# Redesigning a nanobody against Otu1, round by round

The target is Otu1, a putative ubiquitin thioesterase from Schizosaccharomyces pombe: MSSLRLRLKYENQSAVETVEANATVGSFLDLVAAKFSLPRNSIALKFGFPPQDIPLVNSDVPLSTLVSSGQQILVLKNAATSFSTNEPAKPPIPNAATKPTFPPQTEISNPPAVSHQSKNTSQDPPYVSTPIGDIALRVMPDDNSCLFRALSKPLGFSPYELREIVANQVLSNPDIYSTAILGKPSIEYASWIRKETSWGGYIELSILSSHFGVEICSVDVKTGRVDSYNPQPATGQRTYIVYSGIHYDLAALAAVLWDTDVDVVLFDASDVTITPYVQQLASLLKNMHYYTDTASFSIRCTICGTGLVGEKDATAHALATGHTQFGEY

The starting binder is a nanobody of 125 residues: DVQLVESGGGLVQPGGSLRLSCAASGFTFSHYDVGWFRQAPGKEREFIGAISGGGSYTYYAVSEKGRFTISRDNSKNTLYLQMNSLRPEDTAVYYCAAQFGTSYEYRSPTAYDYWGQGTLVTVSS

In silico complex, binder last:
Amino acid sequence: MSSLRLRLKYENQSAVETVEANATVGSFLDLVAAKFSLPRNSIALKFGFPPQDIPLVNSDVPLSTLVSSGQQILVLKNAATSFSTNEPAKPPIPNAATKPTFPPQTEISNPPAVSHQSKNTSQDPPYVSTPIGDIALRVMPDDNSCLFRALSKPLGFSPYELREIVANQVLSNPDIYSTAILGKPSIEYASWIRKETSWGGYIELSILSSHFGVEICSVDVKTGRVDSYNPQPATGQRTYIVYSGIHYDLAALAAVLWDTDVDVVLFDASDVTITPYVQQLASLLKNMHYYTDTASFSIRCTICGTGLVGEKDATAHALATGHTQFGEY
Amino acid sequence: DVQLVESGGGLVQPGGSLRLSCAASGFTFSHYDVGWFRQAPGKEREFIGAISGGGSYTYYAVSEKGRFTISRDNSKNTLYLQMNSLRPEDTAVYYCAAQFGTSYEYRSPTAYDYWGQGTLVTVSS
């Protein structure tokens, strides 16, 4: 009997599952409910482009009549009749995304495996080959939320939710997050960090690593320096971000170089081998001049932390952002 | 129930303009990045552009720069696509989509959790 290999996606969790070709919609729904710890009757499944509902009312229908091997199945948590999406805070991801299993690839032909030898384009992400696979740079959109976007998959929350967590921690702990630490009163800082135009930095990394119990390692492209936030993480897990001077990106173990949904982005914090691999990636990026030399900045925006060279840059920054407070870098 | 409903499609002459709307319900709209895709018959789906949750940042496919404008009104839970200087090659079904934030890639359809049913745009000479 042949099998179906399907990519399941639930929020920031992804898994590849192999099911028997005679699996029914009902038996597949049971597997999905168990995999993501969801109430069976709260699940909606979609496939294809544009994503279309898999009919769940006919649970005896063979799944293979509806979907093909290699397809992505979107798993959504909806009430069958009355579920309302109210996302004041997304529930913490259980533990499925924190220990991704690299699936065996022997039964399903992976299209990138066919094209590995011919796919060295300028559009490939930077990566290094290691004994455990490809450690790749996942480039964040060029906006001021790049830190939060880089952390969204490892931590399991959207950039907006991460900003809100930071703001709430600042407001709830004014003795820790004083004006001396923040550079402004905690109420003003909380309002500021909630804006998607505000850059995150080391304060946000410290708060998020502590809140989620995850070590965050920032690897500097220019120097190779590793800054560790929460080095004894309660979850025993670590994630790596890559700092290029004014931008944060994510380092991932790319099971499929062109498919970010199956990336491994959380690592065992006790695994001493991963940091050197990410430092190899940083070295590659340094040779590509993938960094901004912050040592040449003479001034800094005290509102968003942007480094600026001279009065002309400060004026351009003020016009673009409305920020008019500057200090020495 | 999460819904995205596109409207504003139709027949338009080359060189004309259309404004598409996408009404969102069932989720906190301002927390999601949202985008537009299109698919012509027999062709692969194509990314048009996306806009950040607060509306401060837009991202366009290189080929669409200058002709199309994406905007959103979070008070109305609505995403917009203004299309100008339309060409016969723009004939397609246009879809809106919302990204939960589980991906670092806004151009890939697999990054989007919720999709509309589409609205047909026909540009006929």

Numbering runs sequentially along each chain, with no antibody scheme. Nothing here is measured in a lab: the structures and the effect of every change are computed predictions.

The site is a mix of loops, helices and strands. The nanobody's CDR2 loop gathers around target E196 and reaches the target's P141 to N144 stretch. CDR1 meets target R149 and Y160, while CDR3 lies near target M140 and T260.

## Round 1: H31N and D33E

In CDR1, H31 rests against target Y160 and D33 forms a salt bridge with target R149. H31N and D33E together make predicted binding much weaker, so the starting sequence remains the working design.

The variant cannot be placed reliably on the target. Losing a ring and lengthening an acid may spoil a close fit, but either change could be responsible.

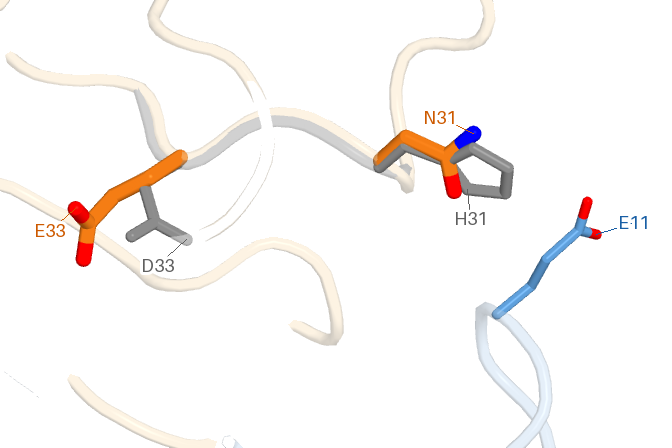
H31N and D33E with target E11, the old binder laid onto the new pose, with old side chains gray, new ones orange and target residues blue. Dashes in these pictures mark polar contacts in a single prediction; the description keeps to bonds found in a majority of the models.

## Round 2: Q99D and R107T

Neither Q99 nor R107, both in CDR3, has a lasting target contact. After Q99D and R107T, the modelled interface is plausibly more stable, and both enter the working design.

D99 still has no partner, and T107 only grazes target S118, K119 and T121. The binder shifts, gaining hydrogen bonds between its T58 backbone and target V114, and between its E105 and target T260. The benefit may therefore be indirect.

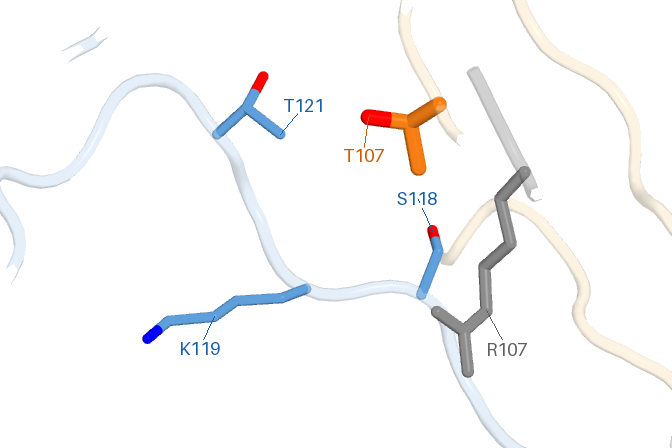
R107T with target S118, K119 and T121.

## Round 3: H31W, S56I and Y106S

Binder H31 hydrogen bonds to target Y160, S56 bonds to target E196 and V114, and Y106 leans on target S118 and P141. In the H31W, S56I and Y106S variant, predicted recognition is far poorer, and the changes are dropped.

W31 still lies against target Y160. I56 keeps a backbone bond to target E196 but has no hydroxyl to offer it, and S106 scarcely reaches target P141. Either loss could contribute, as could the bulk of tryptophan.

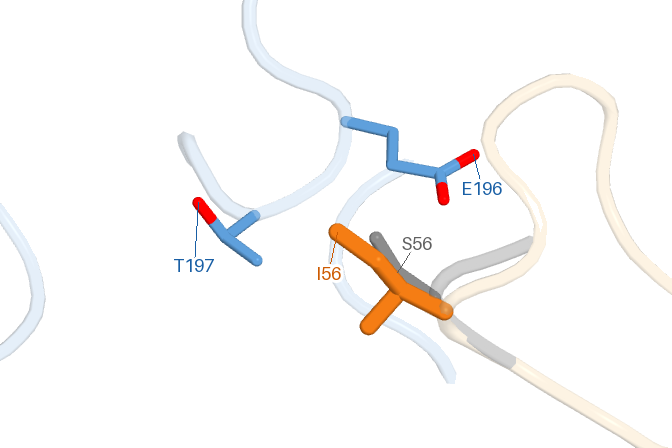
S56I with target E196 and T197.

## Round 4: T58H and T102D

Binder T58 pairs its backbone with target V114 and H116, while T102 sits against target G156. T58H and T102D make predicted binding weaker, and neither is kept.

In the shifted pose, H58 has no stable partner, while D102 forms salt bridges with target R7 and K153. Surface charge pairs often gain little over contact with water, so these may not repay what is lost.

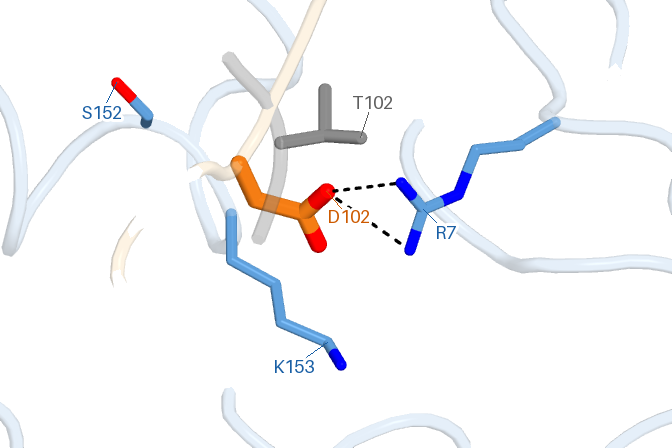
T102D with target R7, S152 and K153.

## Round 5: G54E, T107R and T110R

The binder's G54 backbone bonds to target E196, T107 brushes the target around K119, and T110 hydrogen bonds to target D261. After G54E, T110R and the reversal T107R, the modelled interface is plausibly more stable. All three are carried forward.

R110 forms a salt bridge with target D259, a sensible match for an acidic loop and a possible source of the gain. E54 retains the backbone bond but brings its negative charge close to target E196. R107 finds no partner, and the bonds gained in round 2 disappear.

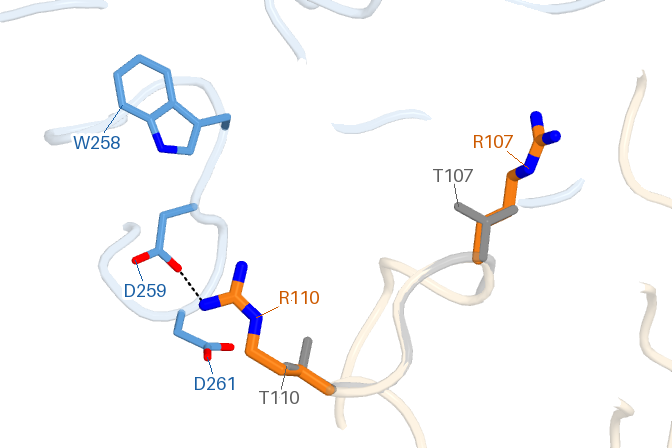
T110R and T107R with target W258, D259 and D261.

## Round 6: Y59N and R110Y

Binder Y59 lies against target P141 and hydrogen bonds to target D143, while R110 pairs with target D259. With Y59N and R110Y, predicted recognition is poorer, so the working design stands.

The binder moves: N59 meets target P112, Y110 settles among target F49, Q72, P104 and Q105, and H31 loses its bond to target Y160. Removing partners for two acidic loops probably loosens the original arrangement.

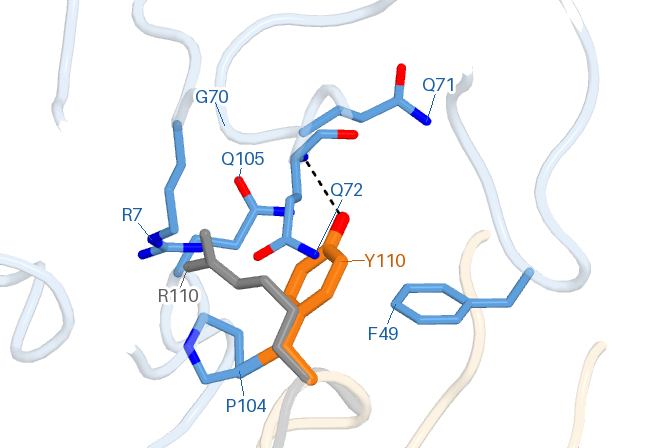
R110Y with target F49, Q72, P104 and Q105.

## Round 7: G53Y, E54G and Y106F

Binder G53 and E54 both bond to target E196 through their backbones, and Y106 rests on target P141. G53Y, E54G and Y106F make predicted binding stronger, and all three join the working design.

Y53 fits against target P159, Y160 and E196 and hydrogen bonds to target R163. F106 keeps the proline contact, and binder E105 regains its bond to target T260. A tyrosine filling space that glycine left empty is a likely explanation, though it is not tested alone.

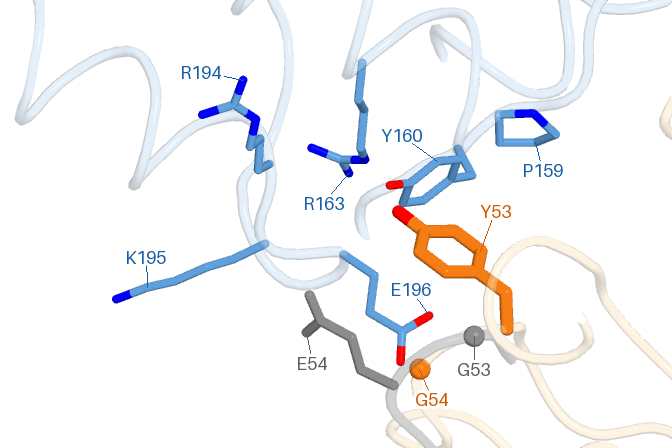
G53Y and E54G with target P159, Y160, R163 and E196.

## Round 8: Y32N, Y57Q, G101F and D113Y

Binder Y32 contacts target S158 and E161, and Y57 covers target D143, E196 and T197. G101 skims the surface around target K153, and D113 touches target I108. After Y32N, Y57Q, G101F and D113Y, the modelled interface is plausibly less stable, and the set is discarded.

N32 loses contact and Q57 retains only target D143. Both new rings lie near target K9 and E11, while binder Y104 leaves target K153, L250 and T260. The new packing seems a poor trade for the old.

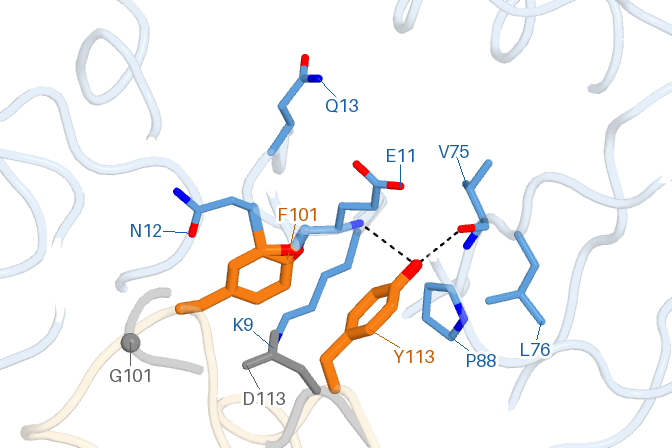
D113Y and G101F with target K9, E11, N12, V75, L76 and P88.

## Round 9: Y57H, G101N and Y104E

Binder Y57 and G101 begin as in round 8. Y104 nestles among target R138, M140, K153, L250 and T260 and hydrogen bonds to target D263. In the Y57H, G101N and Y104E variant, predicted recognition is far poorer, and nothing is kept.

H57 bonds to target N144, and N101 to target D261. E104 contacts target R7 and T260, but gives up the other partners and sits near the target's negative D261. Putting an acid in a partly hydrophobic pocket's favored position is plausibly the main cost, although the changes are not separated.

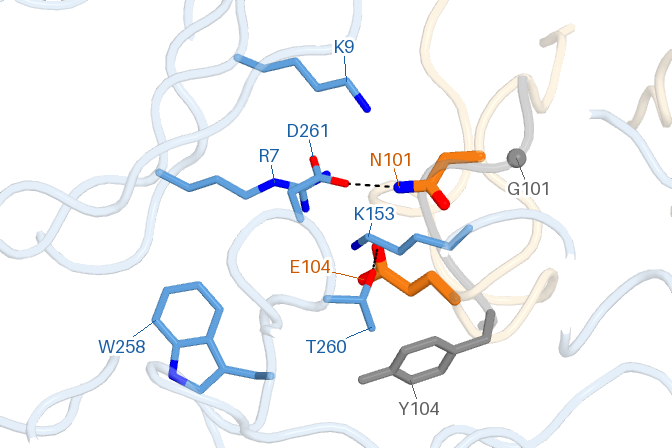
Y104E and G101N with target R7, T260 and D261.

## Round 10: V62D, E64V, A98K and F100R

Binder framework residues V62 and E64 have no lasting target contact, nor does A98 in CDR3, while F100 touches target I108. V62D, E64V, A98K and F100R make predicted binding stronger, and all four are adopted.

None of the new residues holds on to the target. The pose adjusts and binder T102 gains packing against target F157, but the contacts do not really explain the improvement.

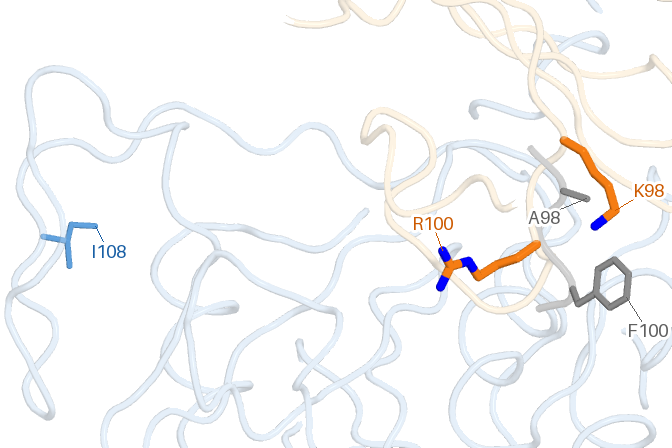
F100R and A98K with target I108.

## Round 11: F106W

Binder F106 rests on target P141. After F106W, the modelled interface is plausibly as stable as before, and the working design keeps phenylalanine.

W106 covers the same proline. Aromatic faces pack well on proline rings, and a larger face apparently adds little here.

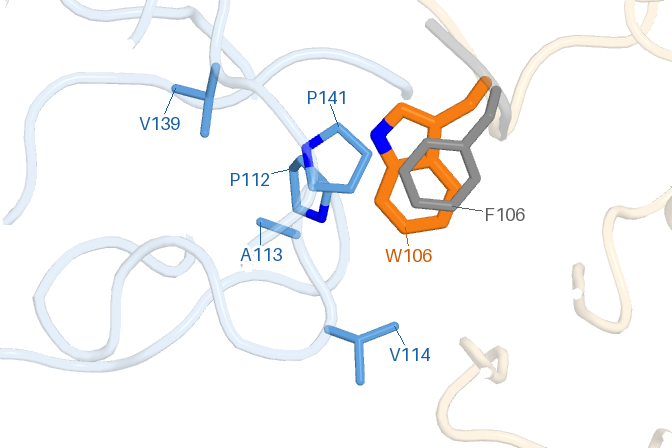
F106W with target P141 and nearby V114 and V139.

## Round 12: H31Y

Binder H31 both presses against target Y160 and hydrogen bonds to it. With H31Y, predicted recognition is intact but no better, so histidine stays.

Y31 touches target Y160 and P50 without that hydrogen bond. Elsewhere, binder Y32 gains a bond to target Q52, while binder Y57 and E105 lose some packing. The gains and losses may cancel.

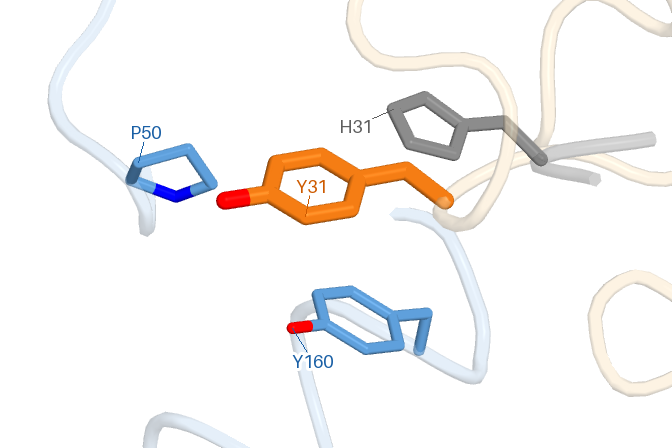
H31Y with target P50 and Y160.

## Round 13: G54E

The backbone of binder G54 bonds to target E196. G54E, now on its own, makes predicted binding essentially no different, and glycine is retained.

E54 preserves the backbone bond and adds packing on target K195 and E196, perhaps offsetting the repulsion between acids. This suggests that position 54 does not drive the gains in rounds 5 and 7.

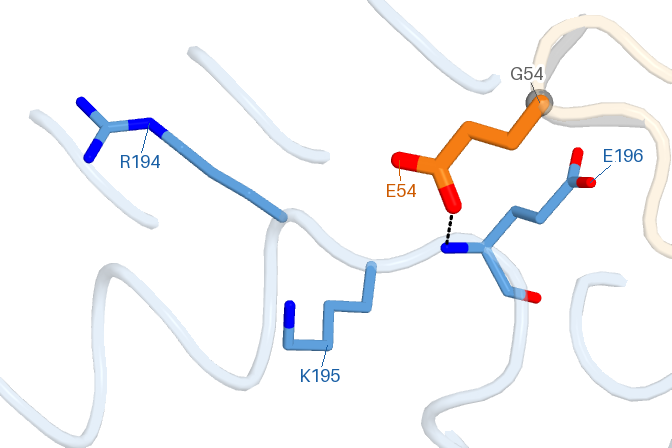
G54E with target R194, K195 and E196.

## Round 14: V64E and K65Q

Binder framework residues V64 and K65 have no regular partner on the target. After V64E and K65Q, the modelled interface is plausibly about as stable, and the working design is unchanged.

The pose shifts, but neither new side chain engages the target, which probably explains why their charge matters little.

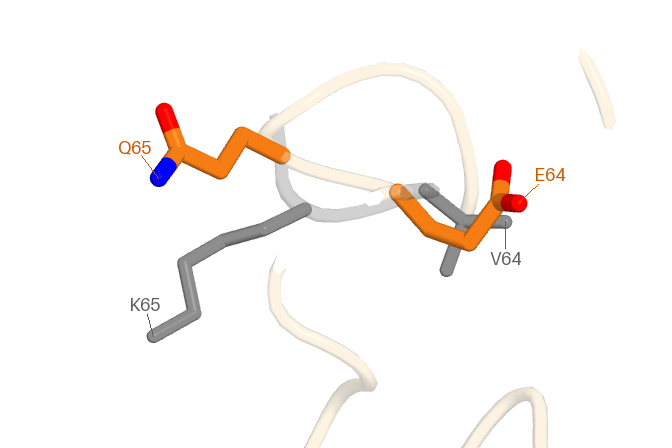
K65Q and V64E, with no target residue close enough to draw.

## The resulting design

The best design comes from round 10, with a confidently modelled interface and far better predicted binding than the start. It carries G53Y, V62D, E64V, A98K, Q99D, F100R, Y106F and T110R.

Its sequence is: DVQLVESGGGLVQPGGSLRLSCAASGFTFSHYDVGWFRQAPGKEREFIGAISYGGSYTYYADSVKGRFTISRDNSKNTLYLQMNSLRPEDTAVYYCAKDRGTSYEFRSPRAYDYWGQGTLVTVSS

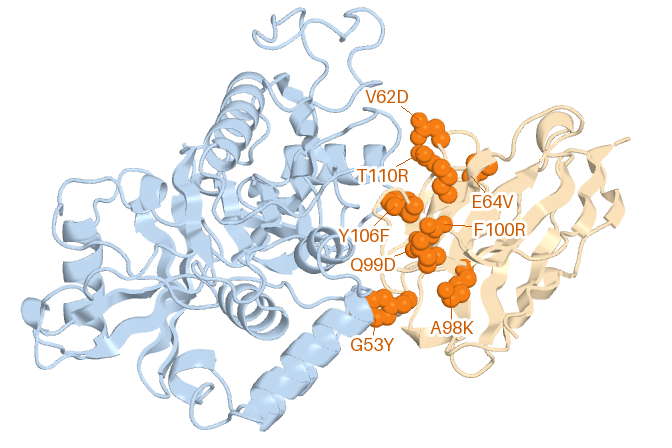
The whole final complex, with the target pale blue, the binder pale orange and side chains that differ from the start as orange spheres.

## What Otu1 wants from a binder

The predictions favor a CDR2 that surrounds target E196 with hydrogen bonds, from serines at 52 and 56 and the backbone at 54 to 56. Around it they favor tyrosines, which both pack and hydrogen bond: Y53 at target Y160 and R163, Y57 at target N144, and Y59 along target P141 to D143. In CDR1, histidine or tyrosine at 31 suits target Y160, and D33 pairs with target R149.

In CDR3, the favored arrangement puts Y104 in the pocket by target M140 and L250, an aromatic ring at 106 on target P141, and arginine at 110 beside target D259.

Binder positions 54, 64 and 65 tolerate the alternatives tried. The predictions disfavor sets of changes that replace interface rings with smaller polar or charged side chains, though grouped changes leave individual blame uncertain. New contacts, even salt bridges, are not expected to help when established ones are given up to make them.